# Tuning a nanobody against a Dyadobacter sorting domain

A tryptophan in a loop is the landmark of this binding site, offering a broad aromatic ring for a binder to gather around. It belongs to the target, a secretion system C-terminal sorting domain-containing protein from Dyadobacter, and the binder was a nanobody (VHH). All structures and outcomes described here come from a structure prediction model rather than from measurement, and real binding may differ.

Target sequence: MAAIWNLDKKKTVESKRDVTISPNPARDEVQLCGMARMEVATIAVWTRAGQAISLKEKRNGTIDVSHLRPGLYSLVITCWDGSMISKRISIRR

Starting nanobody: QVQLVESGGGLVQAGGSLRLSCTASGRSISTYLMAWFRQAPGKERDRVSAITNDGERTWYHDSVKGRFTISRDNAKNTVYLQMNSLKPEDTAVYYCAARLVMTRNPPTNPWYWGQGTQVTVSS

Here is the predicted structure of the unmutated complex.
């Protein structure tokens, strides 16, 4: 809470939670573990080409990735406390 | 760069209502998570409410839940905070804030702040 909501203008390094995603490689879904479902505000991935793709969270912390082509992505999760979590994810089918 | 201007603050009696507006310029807010913060005299700035860039999800601090409602109108580049059943404890300067979602550099992603609008709730 403190660092992300700190109103000073200086850059701060965000505290990382013990968050994991599985399975990785993934096919159609990934599960977020180590954080409460209600903490998540937005979910997106970035392609290697720099394209951002918004993702939808299903119920129970499951993220739908069925529309992603096979490849390597950066998964970015934004939480309501303003923190951001970045994980590498591979899609294979 | 997004620039934010708050309006709608004022003096209101306990139990009353106010609606705050935050109009953005320079950039569309359609890619921003928008939030309201407040700072009471002698206190740290604290989070009040937030709404996702697409308006699909909202968050409220427990102290305002059920009384305050955040909404957005991306076509008007504006975010609102409807404040009902106001209490003297809600007295503060209210700040609108924006944070870009879907950024390439999430660890360095800053909040952008408005100048604030005063809300005073009297007994």
């Amino acid at each position: 809470m403190a660092a992300i909501w700190n109103l000073d203008k200086k850059k701060t390094v965000e505290s990382k939670r013990d968050v994991t995603i599985s399975p990785n490689p993934a096919r159609d879904e990934v599960q977020l573990c180590g954080m409460a479902r209600m903490e998540v505000a937005t979910i997106a991935v970035w392609t290697r080409a720099g394209q951002a793709i918004s993702l939808k969270e299903k119920r129970n912390g499951t993220i739908d990735v069925s529309h992603l082509r096979p490849g390597l992505y950066s998964l970015v999760i934004t939480c309501w406390d303003g923190s951001m979590i970045s994980k590498r994810i591979s899609i294979r089918r | 760069q997004v620039q934010l201007v708050e309006s709608g603050g004022g003096l209101v009696q306990a139990g009353g209502s106010l609606r705050l507006s935050c109009t953005a310029s320079g950039r569309s807010i359609s890619t921003y998570l928008m939030a309201w913060f407040r700072q009471a005299p002698g206190k740290e700035r604290d989070r009040v409410s937030a709404i996702t860039n697409d308006g699909e999800r909202t968050w409220y601090h427990d102290s305002v839940k059920g009384r305050f409602t955040i909404s957005r109108d991306n076509a008007k580049n504006t975010v609102y905070l409807q404040m009902n059943s106001l209490k003297p404890e809600d007295t503060a300067v209210y700040y609108c804030a924006a944070r870009l979602v879907m950024t390439r550099n999430p660890p360095t992603n800053p909040w952008y702040w408005g100048q604030g609008t005063q809300v005073t709730v009297s007994s």

Residues are numbered sequentially along each chain, not by an antibody numbering scheme. In the starting model, the nanobody's L33 in CDR1 and A50, T52, R57 and W59 in CDR2 surrounded that tryptophan, target W80. CDR3 lay across strands bearing target W46 and M84, while framework residues met target W5 and L7. Each trial mutated the parent sequence, meaning the best design so far, and was compared with it.

## CDR3 and the target's strands

The first trial combined T58Y in CDR2 with R104V and P106W in CDR3, and the variant was predicted to bind more weakly. Y58 only grazed target W80, as threonine had, and V104 took over the arginine's contact with target W46. Where P106 had rested on target M84, the much larger tryptophan spread over W46, V76, M84 and S86, and the nanobody shifted its pose. Wider contact did not make a better design, though no single mutation could be blamed. The parent sequence stayed.

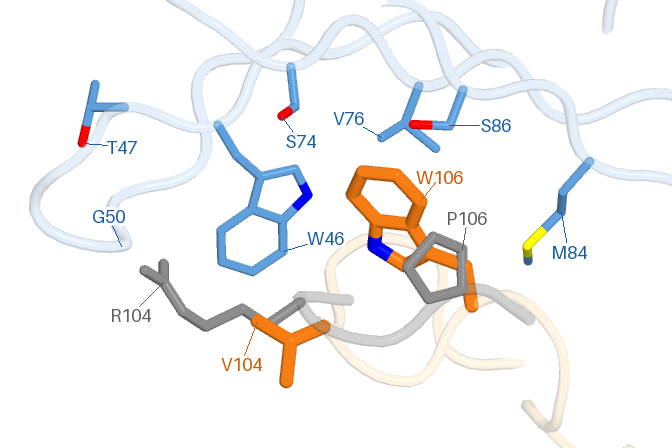
P106W and R104V near target W46, V76, M84 and S86, with old side chains in gray, new ones in orange and target residues in blue. Throughout, dashed lines are the polar contacts of just the one model drawn; only those that persist from model to model count as bonds in the text.

M102F, also in CDR3, left predicted binding about the same. The methionine had lain against target A44 and A52, and phenylalanine kept those contacts while also reaching W46. This nonpolar patch seemed to accept either a flexible chain or a ring, and the mutation was not kept.

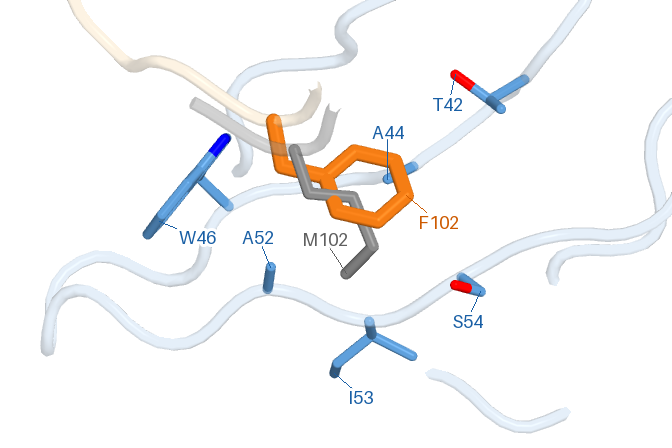
M102F beside target A44, W46 and A52.

With P110E, further along CDR3, the nanobody was predicted to bind more tightly. The proline had made no consistent contact with the target, and the glutamate only brushed target K9. The pose shifted: binder P107 settled on target M84 as N109 left it, and binder R57 lost a salt bridge to target E57. An acid near a lysine may be favorable, and removing a proline frees the backbone, but the contacts did not clearly explain the gain. P110E entered the parent sequence.

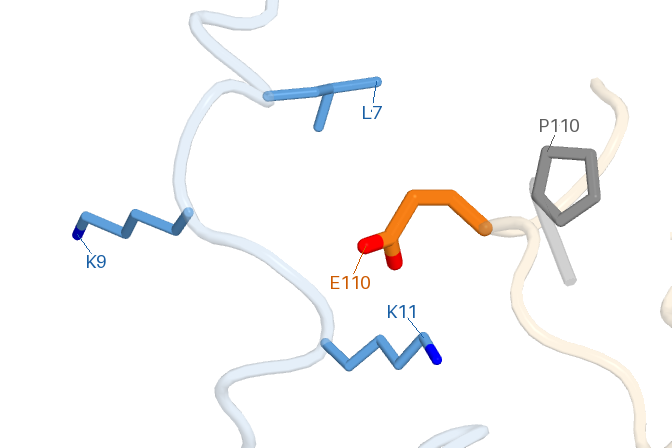
P110E with target L7, K9 and K11.

## Either side of the W80 loop

T52S, in CDR2, underperformed in silico and was dropped. Threonine had nestled against target A41, T42 and W80, whereas serine, which lacks its methyl group, scarcely reached them. The pose moved, binder R57 exchanged its hydrogen bond to the backbone of target A41 for one to R37, and binder W111 came off target G82. That methyl group probably helped seat CDR2.

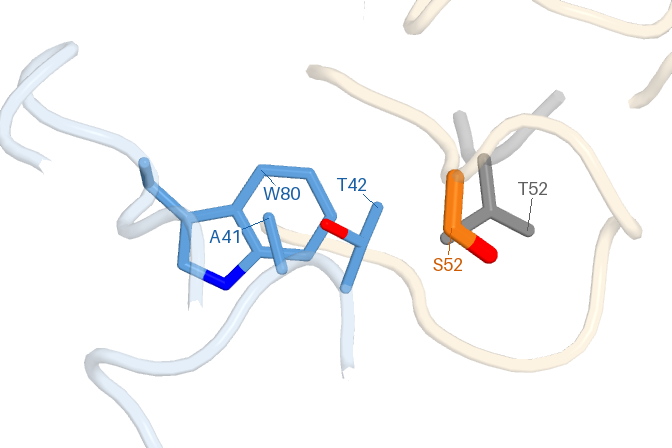
T52S among target A41, T42 and W80.

R99L, in CDR3, produced a better predicted binder. The arginine had lain against target G82 and donated a hydrogen bond to its backbone. Leucine gave up that bond but covered both G82 and M84, and binder N109 regained its contact with M84. Glycine leaves a strand's surface open and methionine is hydrophobic, so a compact nonpolar side chain plausibly suited this spot better than a long charged one. The parent sequence now carried P110E and R99L.

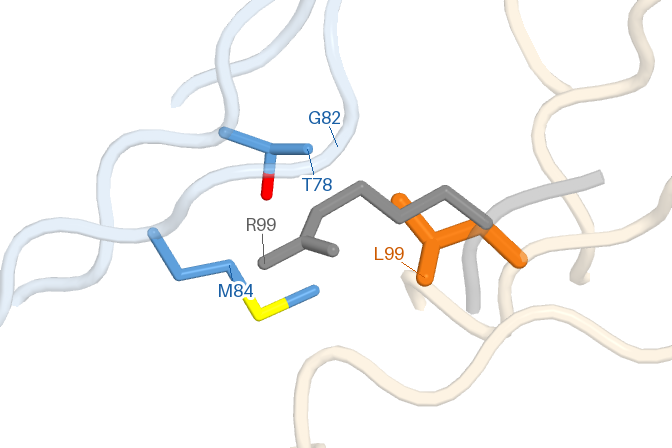
R99L next to target T78, G82 and M84.

## CDR3 at W46 and CDR2 at the target backbone

P106L made no appreciable difference in silico. In this parent sequence the CDR3 proline leaned on target W46, and leucine did likewise while extending to S74. The added contact brought no evident benefit, and the mutation was not adopted from this trial.

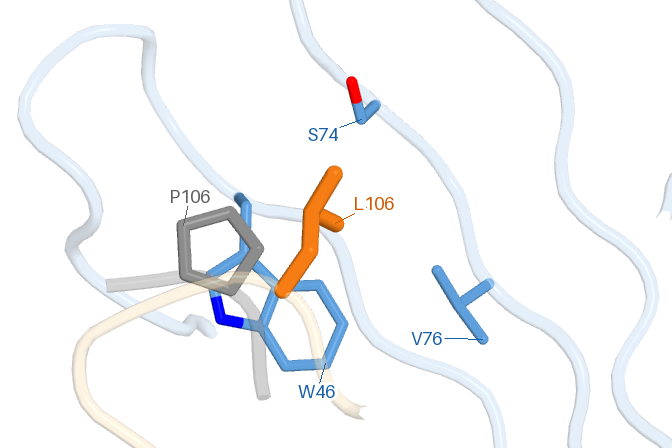
P106L near target W46, S74 and V76.

The CDR2 mutation R57N was predicted to bind far more weakly. Arginine had lain along target W80 while hydrogen bonding to the backbone of V40 and A41. Asparagine still met W80 but made neither bond. Although it can donate hydrogen bonds, it was presumably too short to reach those backbone groups. R57 was retained.

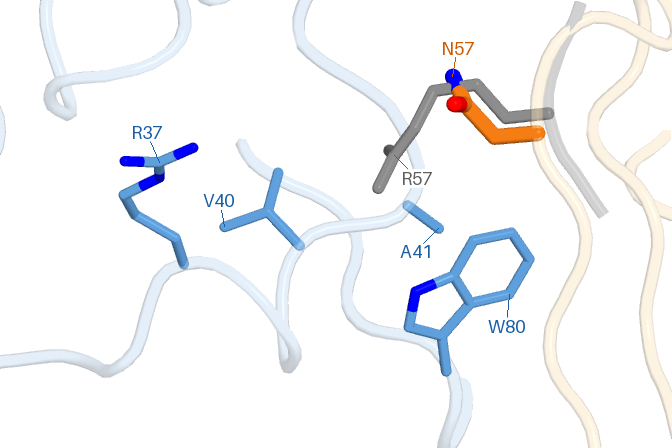
R57N with target R37, V40, A41 and W80.

The next trial brought L100N, T103P and P106L together in CDR3, and the variant outperformed the parent sequence in silico. N100, like the leucine before it, had only glancing contact with target M84. P103 preserved the threonine's backbone hydrogen bond to target W46 and added nonpolar contact with that residue. L106 again touched W46 and S74, and binder P107 gained contact with target V76.

Proline has no backbone NH but can still accept a hydrogen bond through its carbonyl, and its ring may both stiffen a loop and fit against a tryptophan. That is one possible explanation, but P106L had been neutral alone and the other two mutations were never tested separately, so the gain belonged to the set. All three were carried forward.

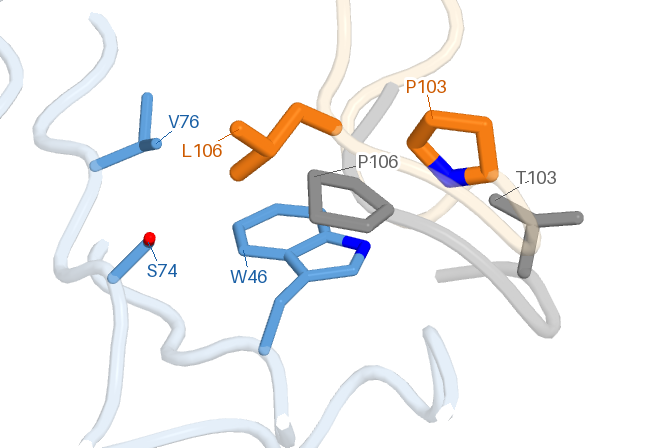
T103P and P106L around target W46, S74 and V76.

## CDR1 and CDR2 around W80 and K56

D54N, in CDR2, was about as good a predicted binder as the parent sequence. The aspartate had been only marginally in touch with target K56, and the neutral asparagine had no lasting contact. The charge apparently contributed little, and the parent sequence was unchanged.

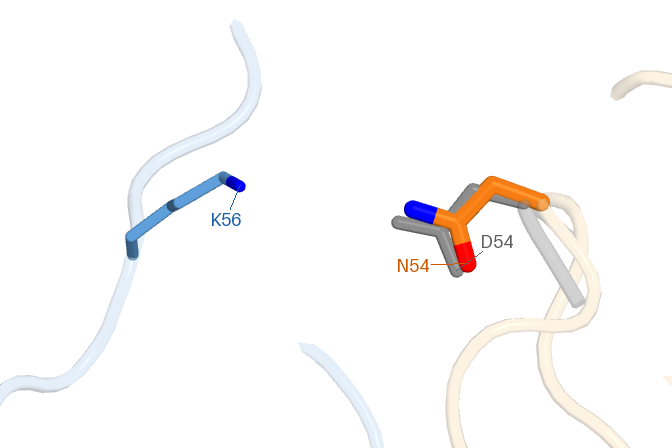
D54N beside target K56.

Combining D54N and R57I in CDR2 with R104Y in CDR3 gave a far poorer predicted binder, which was discarded. The model could not place this variant reliably, so its contacts could not be read. In the parent sequence, D54 had skimmed target K56, R104 had skimmed W46, G50 and Q51, and R57 had bonded to the backbone of V40 and A41. Isoleucine's side chain cannot form hydrogen bonds, making R57I a likely suspect given the R57N result, but this trial did not isolate it.

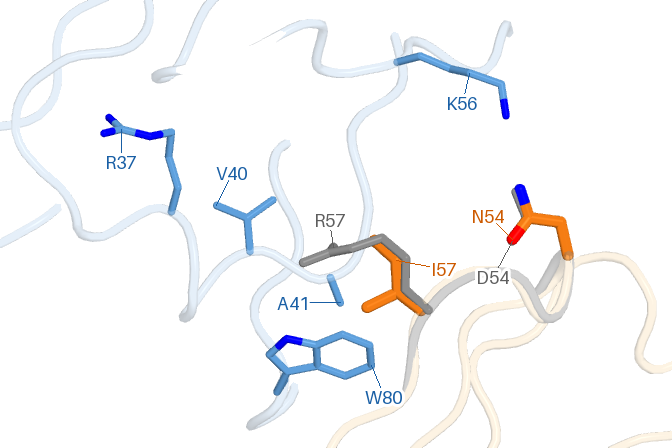
R57I and D54N near target R37, V40, A41, K56 and W80, with the variant laid onto the earlier design's pose.

L33W, in CDR1, underperformed by a wide margin in silico. Leucine had sat directly against target W80, and with tryptophan in its place no dependable binding pose emerged. A bulky double ring may not have fitted where CDR2 already crowded around W80. The leucine stayed.

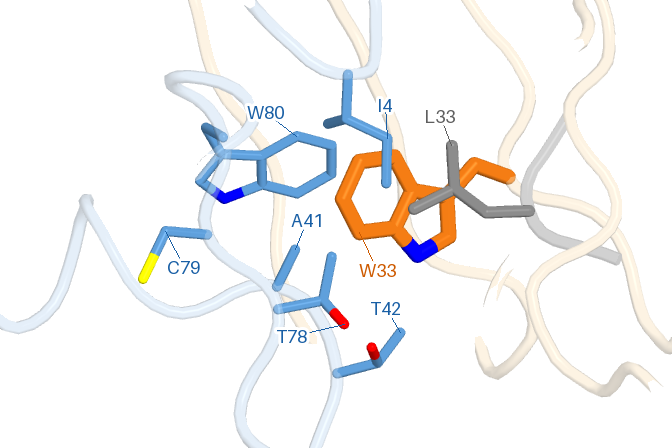
L33W with target I4, A41, T42, T78, C79 and W80.

Predicted binding was essentially unchanged by T58I in CDR2. Both threonine and isoleucine lay at the fringe of target W80, so the more hydrophobic side chain had little to cover. Neighboring R57 lost its hydrogen bond to the backbone of target A41 without evident cost, suggesting that this particular bond was dispensable. The mutation was not kept.

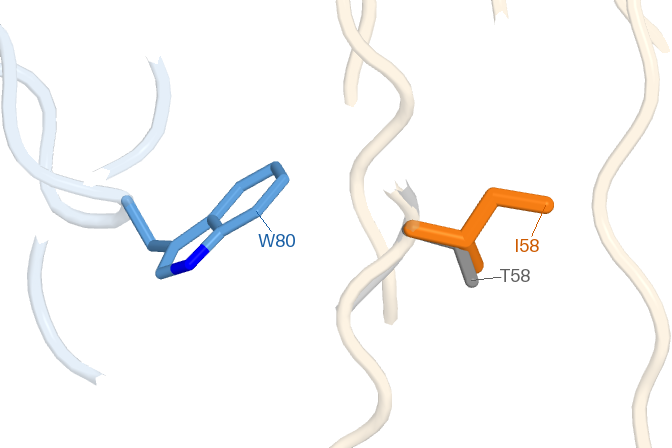
T58I near target W80.

T52L was predicted to bind more weakly and was set aside. Leucine met target A41, T42 and W80 just as the CDR2 threonine had, and binder V101 gained contact with T42, but the salt bridge between binder E56 and target K56 disappeared. The larger side chain may have nudged CDR2 out of position. With serine also unfavorable, the spot appeared to prefer threonine's size and shape.

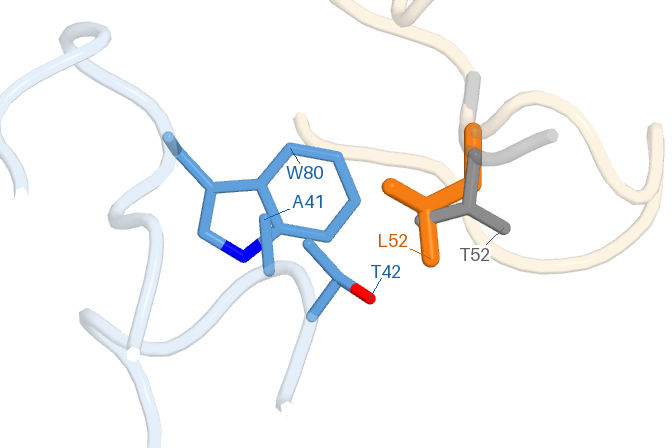
T52L among target A41, T42 and W80.

D54S neither outperformed nor underperformed the parent sequence in silico, and was not adopted. Serine lost the aspartate's faint contact with target K56, as asparagine had, reinforcing the impression that this CDR2 position was peripheral.

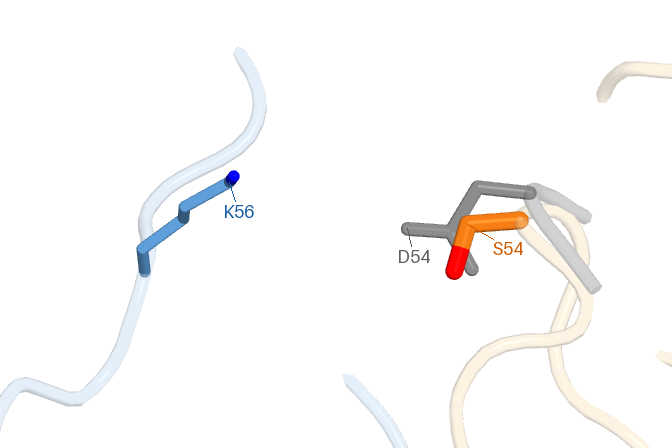
D54S beside target K56.

With R57Y, the design became a far poorer predicted binder. Tyrosine maintained contact with target W80, but the hydrogen bonds to the backbone of V40 and A41 were gone. Neither a short amide nor an aromatic ring had replaced arginine, probably because its long, flexible chain could lie along W80 and still deliver hydrogen bond donors to the backbone. R57 again stayed.

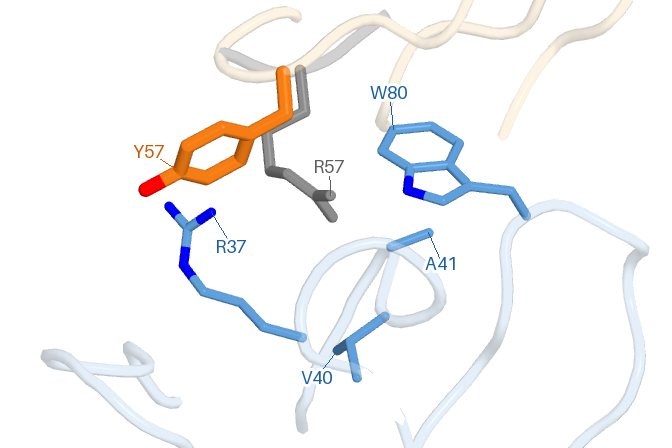
R57Y with target R37, V40, A41 and W80.

## CDR3 at G82 and M84

L99R, which restored the starting residue, underperformed in silico and was not kept. Arginine touched target G82 and M84, as leucine had, and recovered its hydrogen bond to the G82 backbone. Binder R47 also gained a hydrogen bond to the backbone of target D81, and binder R57 a salt bridge to target E57, while binder W111 lost contact with G82. The extra polar contacts did not pay off, perhaps because partly burying a charge was costly or because W111 was displaced.

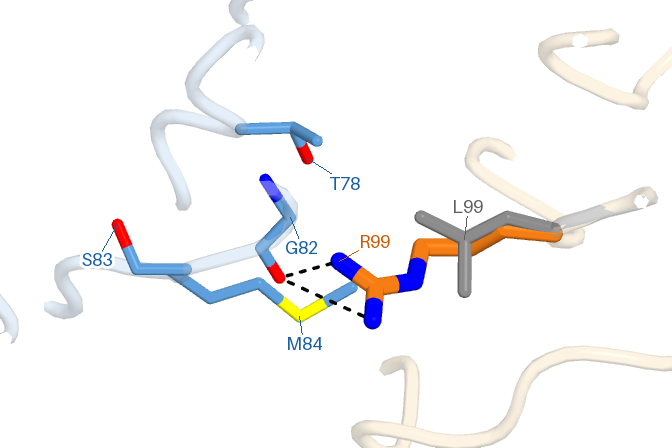
L99R next to target T78, G82, S83 and M84.

L99Y was predicted to bind much more weakly and was likewise rejected. Tyrosine left the G82 and M84 surface that leucine had covered and lay against target T78 instead. Its rigid ring probably could not fit the same space, so the preference seemed to be for a moderately sized aliphatic side chain over either charge or aromatic bulk.

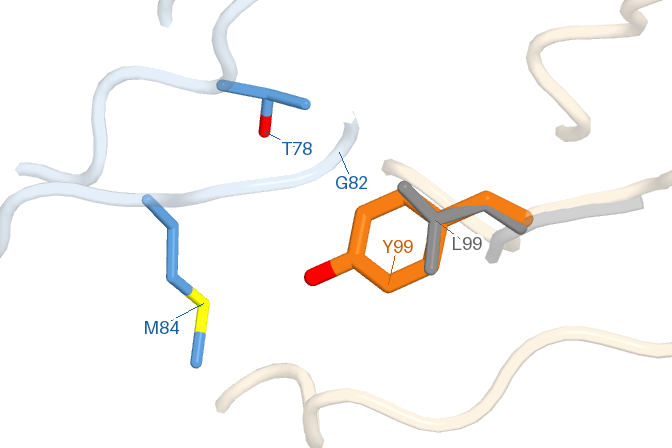
L99Y near target T78, G82 and M84.

## The whole interface

The best design overall carried R99L, L100N, T103P, P106L and P110E, all in CDR3. It was predicted to bind far more tightly than the starting nanobody, and its interface was modelled with confidence.

Final nanobody: QVQLVESGGGLVQAGGSLRLSCTASGRSISTYLMAWFRQAPGKERDRVSAITNDGERTWYHDSVKGRFTISRDNAKNTVYLQMNSLKPEDTAVYYCAALNVMPRNLPTNEWYWGQGTQVTVSS

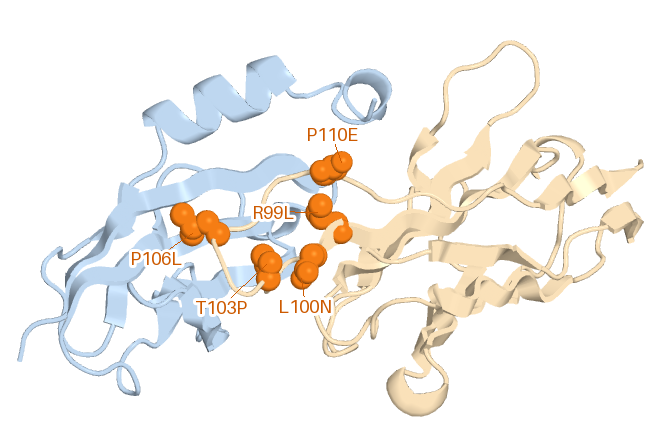
The whole final complex, with the target in pale blue, the nanobody in pale orange and side chains that differ from the start as orange spheres.

Around target W80, the predictions favored keeping the original arrangement: leucine at binder position 33, a small branched threonine at 52, and above all arginine at 57 to reach the backbone of target V40 and A41. Binder A50 and W59 completed this cluster and E56 paired with target K56, though these were never mutated. Binder positions 54 and 58 tolerated the single mutations tried but gained nothing from them.

Along the strands, the predictions favored mainly nonpolar contact from CDR3. Leucine at 99 suited target G82 and M84, and either methionine or phenylalanine served at 102. Binder P103, L106 and P107 gathered around target W46, supported by backbone hydrogen bonds from P103 and N105, although P103 and L106 were favored only as a set with N100. Glutamate was preferred to proline at 110, for reasons that remained unclear.

The predictions argued against tryptophan at 33, tyrosine or arginine at 99, serine or leucine at 52, and the replacements tried for R57. Added contacts alone were a poor guide, and the favored designs appeared to be those whose side chains fitted the available space while preserving hydrogen bonding to the target's backbone at V40 and W46.